The starting design is a 77-residue minibinder with three helices, set against a bacterial VOC domain-containing protein. All structures and binding effects here are computed, and would need confirming by experiment.

Target: MHSKSNPVVWFEIYVQDMERAKSFYEAVLAIKLCEMPAPTAEMTMEMWSFPMDRETGMNTYGAGGMLVKMEGKSSGVGGTMVYFGCEDCAVEAARAVSHGGILIKEKTSIGEHGFIALVQDTEGNMIGFHSMVCKPSE

Starting design: SEEREKLIEELRETFRDVFKIYFELGNDLDALLFMYGMAMSKVYQSGLTKEEIKNLVKSLEEIRKEAKEEEERRKAQ

Predicted starting complex, target first:
Amino acid sequence: MHSKSNPVVWFEIYVQDMERAKSFYEAVLAIKLCEMPAPTAEMTMEMWSFPMDRETGMNTYGAGGMLVKMEGKSSGVGGTMVYFGCEDCAVEAARAVSHGGILIKEKTSIGEHGFIALVQDTEGNMIGFHSMVCKPSE
Amino acid sequence: SEEREKLIEELRETFRDVFKIYFELGNDLDALLFMYGMAMSKVYQSGLTKEEIKNLVKSLEEIRKEAKEEEERRKAQ
């Protein structure tokens, strides 16, 4: 069994024209993206997921992710978000700050989905950390 | 089957939690994108039929609406 050596657990790519972006990624990667329906009728976001099952020929060693079009999410510089998995995202975020990063979103509970934190790295990129729900003390 | 019915209800509960947390955090879009993206990924990997996925997806608007109303009631207390 492979160890969990790949730290990336999720990614988002922000786009301005979803049809253009879908055409590009589907052609370049020879895949078909799957629409994730917006949960509201007001069209605040468009989301298309990269394939996650083996029937599409996608290699299972990668992380899941999606294309996102929504107001406030620019493409180009800063147009990609990567989330790294970790044991406790508060620890990784603090370590990032001690190594020249800037805390943007402190450890935030997302319920049973765990925790996220966002930092800006030394190169100006926004990155995320994700950790699972803390287990009860034993 | 009982196992399939449990799976579908588990997925519905996941979305209830996604929207509950989204509203509790003050419409935190970073959290929503992460949670919703991961939850829908689970749906596509779940083994549900196309029809079951379609029905689940159709229910999401009502689940979101109920979560919003519940948050409104909580804030009104």

The binder's second helix lies across the target's strands, reaching Trp10, Met66 and Tyr83 there. Helix 1 runs past target Ile110, and helix 3 meets the target loop carrying Pro37 and Thr40. Every swap is in the binder, and each variant is compared with the working design, the best so far.

## Variant 1: positions 18 and 38

If I introduce p.Val18Ile and p.Met38Arg, does binding go down?

Prediction: No, it goes up. In helix 1, the longer Ile18 rests against target His113, which valine only grazed. In helix 2, Arg38 keeps methionine's contact with target Trp10 and adds a hydrogen bond to the target's Val9 backbone. Either could help, and both enter the working design.

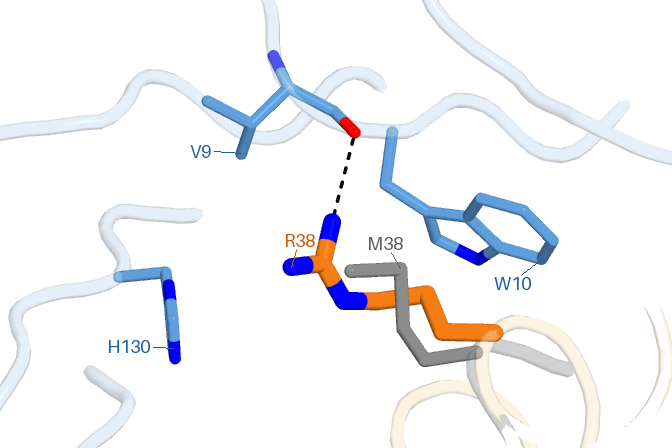
The p.Met38Arg swap near target Val9, Trp10 and His130, with the old side chain gray, the new one orange and target residues blue. In every panel, a dashed line is a polar contact in that particular model; only those that persist from model to model count as bonds in the text.

## Variant 2: positions 37 and 61

Does p.Gly37Phe with p.Glu61Ile help, hurt or do nothing?

Prediction: It hurts. Phe37 presses on target Trp10, Met52 and Gly64, while Ile61 loses glutamate's faint touch on the target loop. Binder Arg38 also loses its backbone bond, so a ring replacing tiny glycine may crowd helix 2. Neither swap stays.

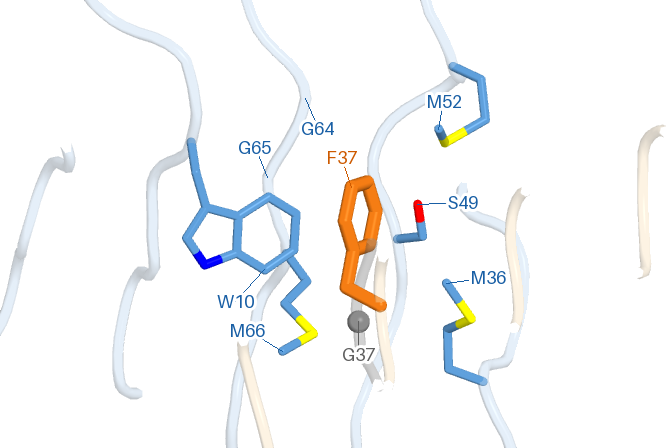
The p.Gly37Phe swap near target Trp10, Met52 and Gly64.

## Variant 3: positions 29 and 34

True or false: p.Leu29Ile with p.Phe34Ser would boost affinity.

Prediction: False; affinity falls. Binder Phe34 nestles among target Trp10, Tyr83, Ile110, Ile116 and His130, a pocket that serine barely reaches. Ile29 keeps target Met70 but loses Met43. The emptied pocket is the likelier culprit, and the pair is dropped.

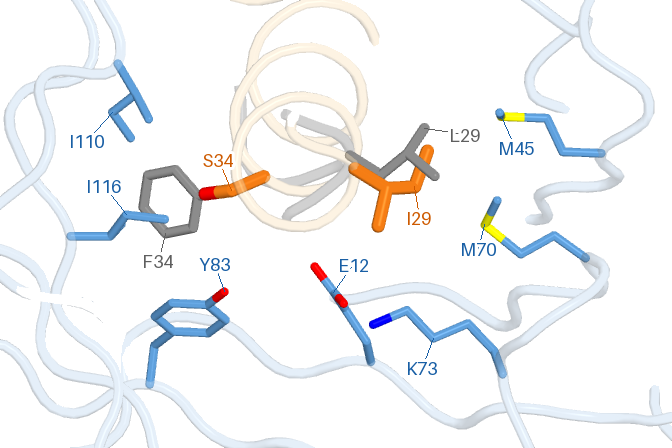
The p.Phe34Ser and p.Leu29Ile swaps near target Met70, Tyr83 and Ile116.

## Variant 4: positions 35 and 64

With p.Met35Trp and p.Arg64Glu, is binding increased, decreased or unchanged?

Prediction: Decreased. Trp35 adds a hydrogen bond to target His113, but binder Ile18 loses its hold on that residue. In helix 3, Glu64 puts negative charge near target Glu42. Crowding or repulsion could be responsible, and both swaps are discarded.

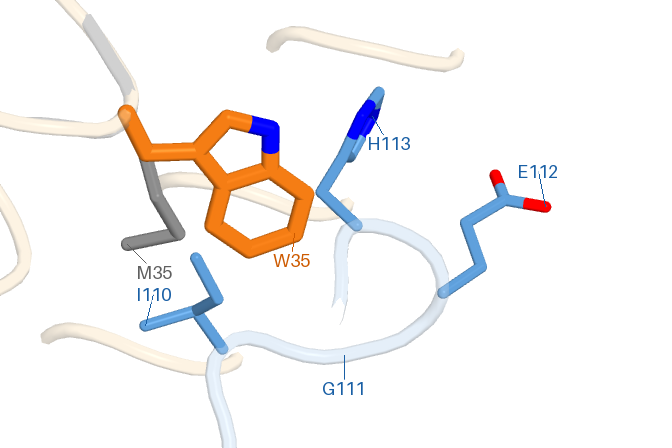
The p.Met35Trp swap near target Ile110, Gly111 and His113.

## Variant 5: positions 44 and 62

Does binding drop if I make p.Tyr44Leu and p.Glu62Gln?

Prediction: No, it rises. Leu44 trades tyrosine's hydrogen bond to the target's Glu35 backbone for a greasy contact with target Met36, which may suit this methionine-rich surface. Binder Ser41 also gains a hydrogen bond to target Ser49. Position 62 makes no lasting contact either way. Both swaps carry forward.

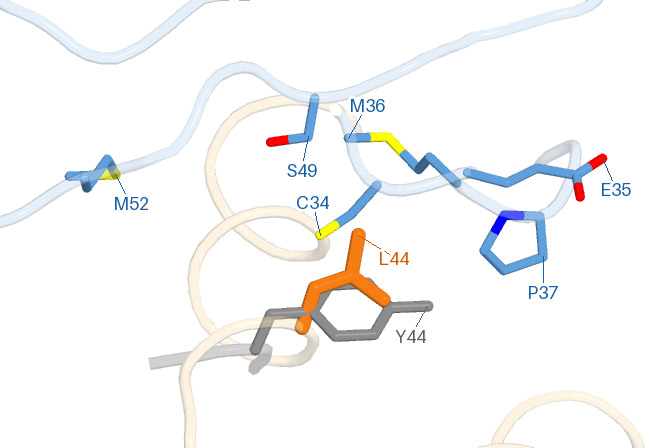
The p.Tyr44Leu swap near target Glu35 and Met36.

## Variant 6: positions 41 and 64

Rate p.Ser41Asn with p.Arg64Phe: helps, hurts or neutral?

Prediction: Neutral. Asn41 gives up the bond to target Ser49 and leans on target Trp10. Phe64 exchanges arginine's salt bridge with target Glu42 for contact with target Met43. Gains and losses may cancel, and the working design stands.

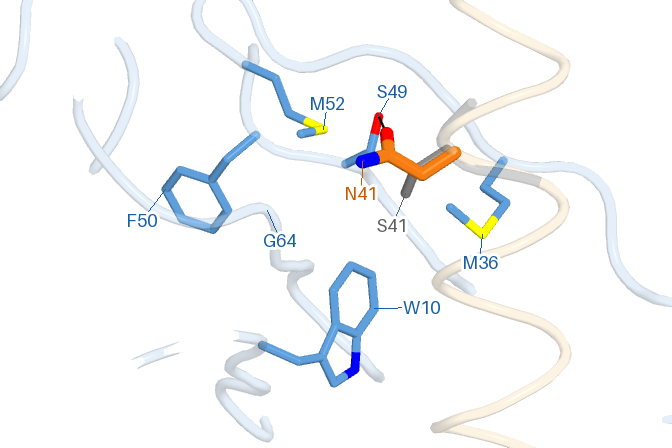
The p.Ser41Asn swap near target Trp10 and Ser49.

## Variant 7: position 64

True or false: p.Arg64Trp alone would strengthen binding.

Prediction: True, binding strengthens. The salt bridge to target Glu42 goes, but tryptophan spreads across target Pro39, Thr40 and Met43. Covering this loop with a broad ring appears to be worth more than the charge pair. Trp64 is kept.

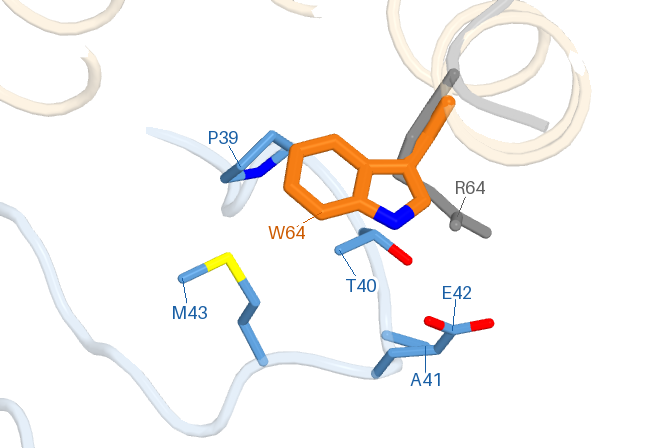
The p.Arg64Trp swap near target Pro39, Thr40 and Met43.

## Variant 8: positions 33 and 37

Do p.Leu33Pro and p.Gly37Leu leave binding increased, decreased or unchanged?

Prediction: Sharply decreased. Binder Leu33 sits against target Glu12, Met66 and Met70; proline hardly touches the target and tends to disrupt helices. Leu37 reaches target Trp10 and Met66, while binder Arg38 loses its grip on target Val9 and Trp10. Either swap could unseat helix 2, and neither is retained.

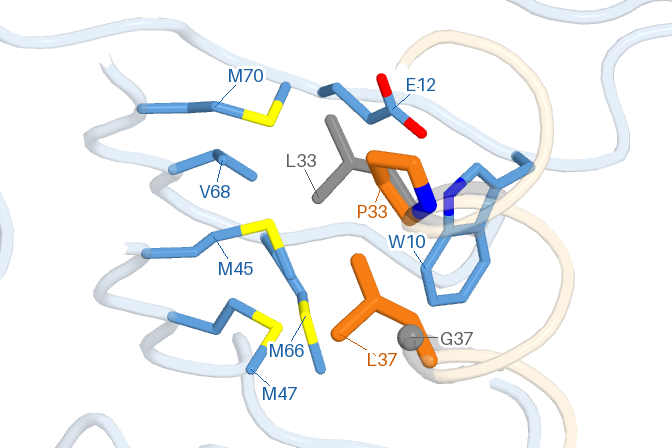
The p.Leu33Pro and p.Gly37Leu swaps near target Trp10, Met66 and Met70.

## Variant 9: positions 61 and 64

If I introduce p.Glu61Pro and p.Trp64Phe, does binding weaken?

Prediction: No, it holds steady. Phe64 covers the same loop residues as tryptophan. Pro61 forfeits hydrogen bonds to target Thr40 and Ala41, but also removes a negative charge near target Glu42, which may compensate. The working design is unchanged.

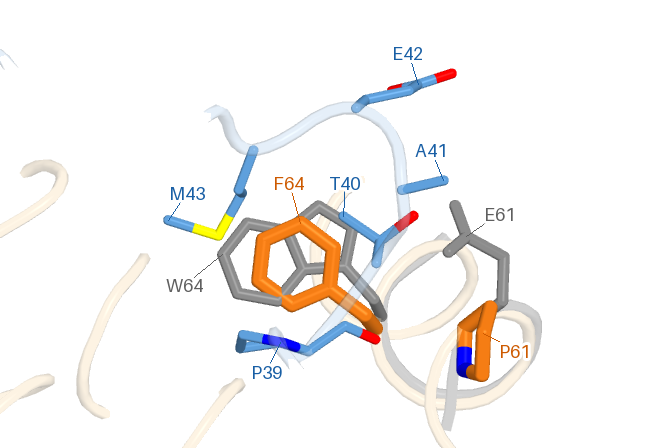
The p.Trp64Phe and p.Glu61Pro swaps near target Pro39, Thr40 and Met43.

## Variant 10: positions 18 and 61

Is p.Ile18Met with p.Glu61Pro helpful, harmful or neutral?

Prediction: Neutral. Met18 takes over isoleucine's contact with target His113, and Pro61 only brushes target Pro39. The hydrogen bonds of binder Glu61 again look dispensable, but neither swap is adopted.

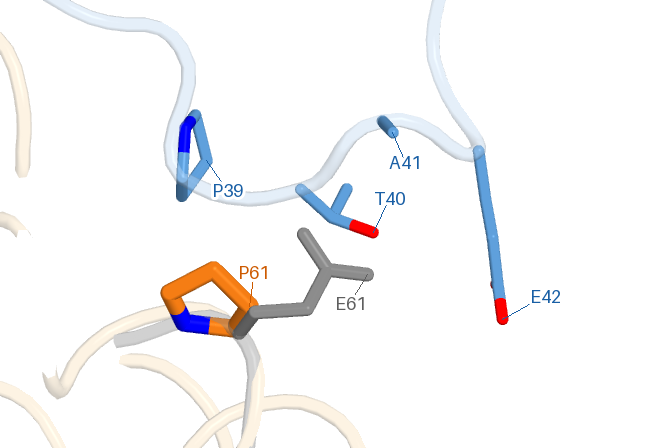
The p.Glu61Pro swap near target Pro39, Thr40 and Ala41.

## Variant 11: positions 34 and 61

True or false: p.Phe34Thr with p.Glu61Leu would raise affinity.

Prediction: False; affinity goes down. Of the pocket that phenylalanine fills, Thr34 holds only target Tyr83. Leu61 replaces hydrogen bonds with packing against target Pro39 and Thr40. Since position 61 can tolerate losing those bonds, the missing ring probably matters more. Both swaps are set aside.

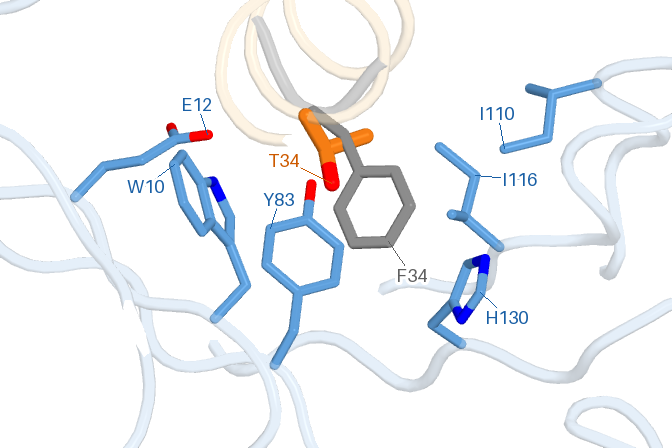
The p.Phe34Thr swap near target Trp10, Tyr83 and Ile116.

## Variant 12: position 34

Classify binding after p.Phe34Ser alone: increased, decreased or unchanged?

Prediction: Decreased. Serine likewise keeps only target Tyr83, and binder Arg38 loses its backbone bond. This time the loss traces to a single swap, suggesting that the largely hydrophobic pocket needs more than a small polar group. Phe34 stays.

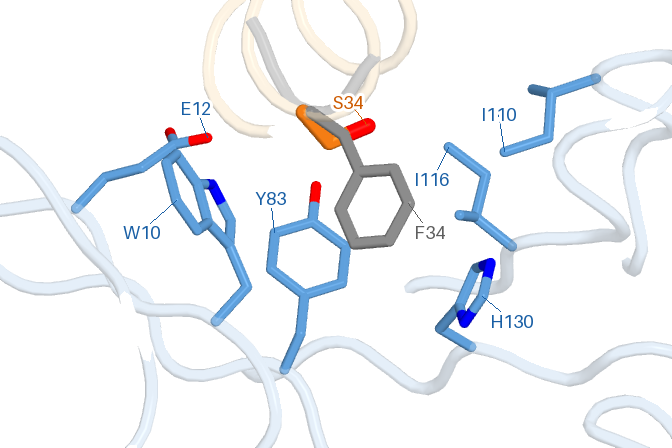
The p.Phe34Ser swap near target Trp10, Tyr83 and Ile110.

## Variant 13: positions 35 and 57

If I try p.Met35Leu and p.Val57Trp, does binding fall?

Prediction: No, it stays about level. Leu35 meets target Ile110 and His113 just as methionine does. Trp57, for all its bulk, contacts only target Pro37, like valine. Neither finds a new partner, and neither is kept.

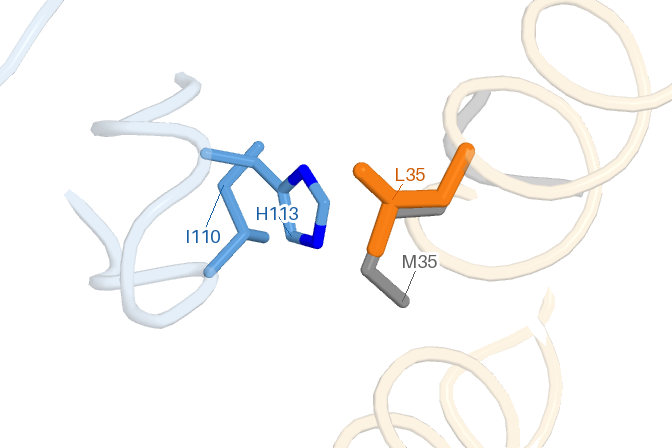
The p.Met35Leu swap near target Ile110 and His113.

## Variant 14: position 17

Rate p.Asp17Lys: helps, hurts or neutral?

Prediction: Neutral. Aspartate in helix 1 barely meets target Glu112, whereas lysine forms a salt bridge with it. Water may compete for these charges, leaving little net gain. Asp17 remains.

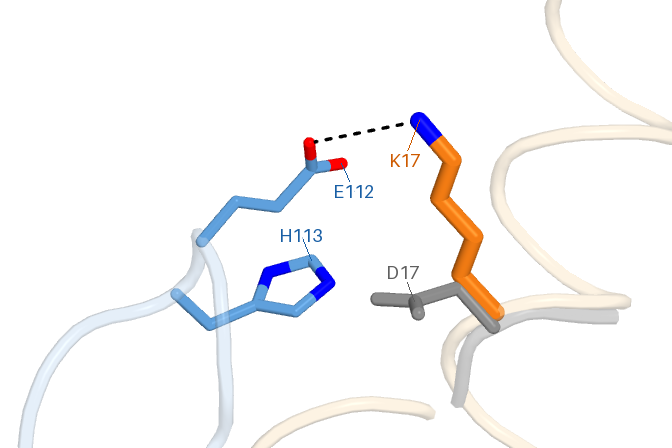
The p.Asp17Lys swap near target Glu112 and His113.

## Variant 15: positions 33 and 61

True or false: p.Leu33Ser with p.Glu61Asp would tighten binding.

Prediction: False; binding weakens. Ser33 hydrogen-bonds to target Glu12 but abandons target Met66 and Met70. Asp61 preserves glutamate's hydrogen bonds, so the lost hydrophobic packing is the more plausible cause. The pair goes no further.

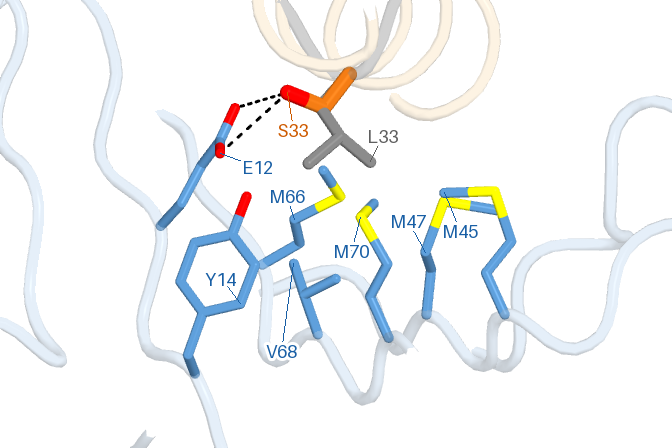
The p.Leu33Ser swap near target Glu12, Met66 and Met70.

## Variant 16: positions 33 and 68

With p.Leu33Lys and p.Lys68Tyr, is binding increased, decreased or unchanged?

Prediction: Greatly decreased. Lys33 keeps leucine's partners and adds target Tyr14 and Met45, but placing a charge among methionines is probably costly. Tyr68 loses lysine's salt bridge to target Glu42, and binder Asp30 loses its bridge to target Lys73. Both swaps are rejected.

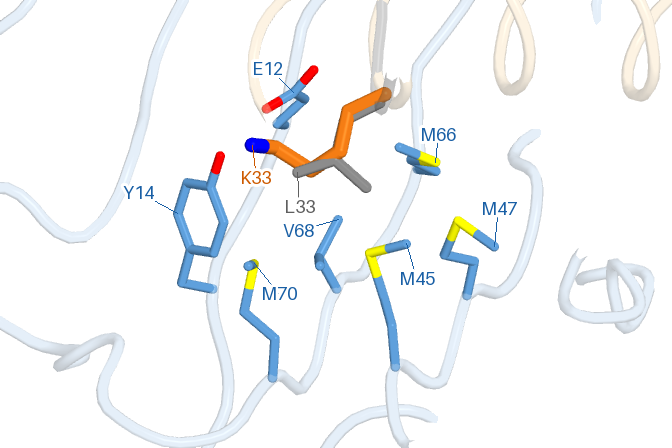
The p.Leu33Lys swap near target Glu12, Met45, Met66 and Met70.

## Variant 17: positions 19 and 21

If I introduce p.Phe19Leu and p.Ile21Val, does binding go down?

Prediction: No, it improves. Leu19 lets go of target Pro39, and Val21 keeps isoleucine's contact with target Ile110. Meanwhile binder Phe15 reaches target Pro39, binder Trp64 leaves it, and binder Tyr22 meets target Met43. Helix 1 may settle better with smaller side chains, though the contacts give no clear explanation. Both swaps are kept.

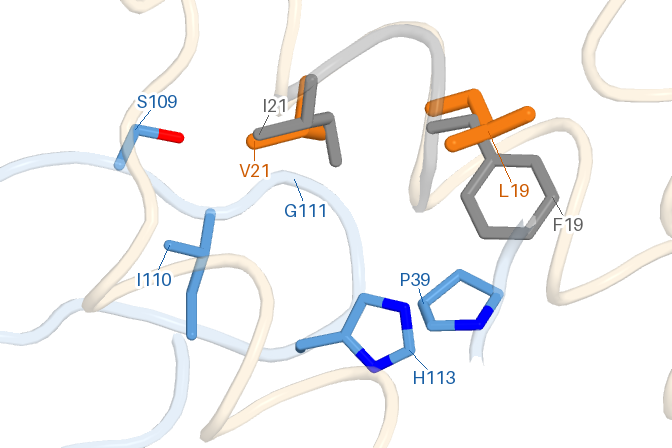
The p.Ile21Val and p.Phe19Leu swaps near target Pro39 and Ile110.

## The final design

The best design overall carries p.Val18Ile, p.Phe19Leu, p.Ile21Val, p.Met38Arg, p.Tyr44Leu, p.Glu62Gln and p.Arg64Trp. It is predicted to bind far better than the start, with a confidently modelled interface.

Final design: SEEREKLIEELRETFRDILKVYFELGNDLDALLFMYGRAMSKVLQSGLTKEEIKNLVKSLEQIWKEAKEEEERRKAQ

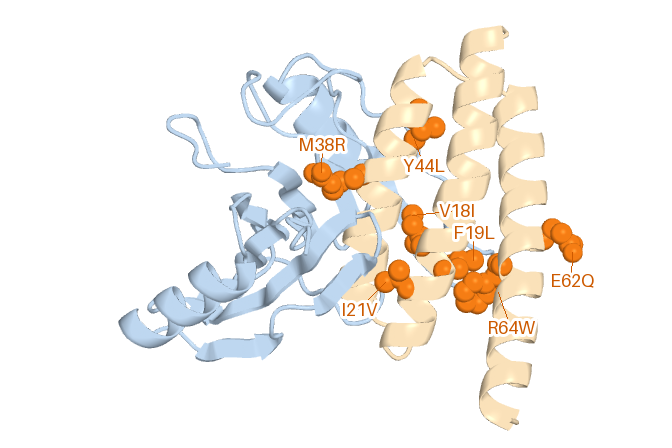
The final complex, with the target pale blue, the binder pale orange and side chains that differ from the start as orange spheres.

## What this target wants

The predictions favor a hydrophobic core on binder helix 2: phenylalanine at 34 in the pocket by target Trp10 and Tyr83, and leucine at 33 against target Met66 and Met70. On helix 3, they favor an aromatic ring at 64 over the target's Thr40 and Met43, with tryptophan the only swap to help on its own.

They also favor binder Arg38 reaching the target backbone, Ile18 against target His113, Leu44 against target Met36 and smaller side chains at 19 and 21, though each arrived as half of a pair. Binder positions 17, 57 and 61 look more forgiving.

The same predictions argue against small polar residues at binder position 34 and, from paired swaps only, against proline, serine or lysine at 33, bulk in place of Gly37, and negative charge at 64. An extra hydrogen bond or salt bridge is no guarantee of better predicted binding, especially when it costs hydrophobic packing.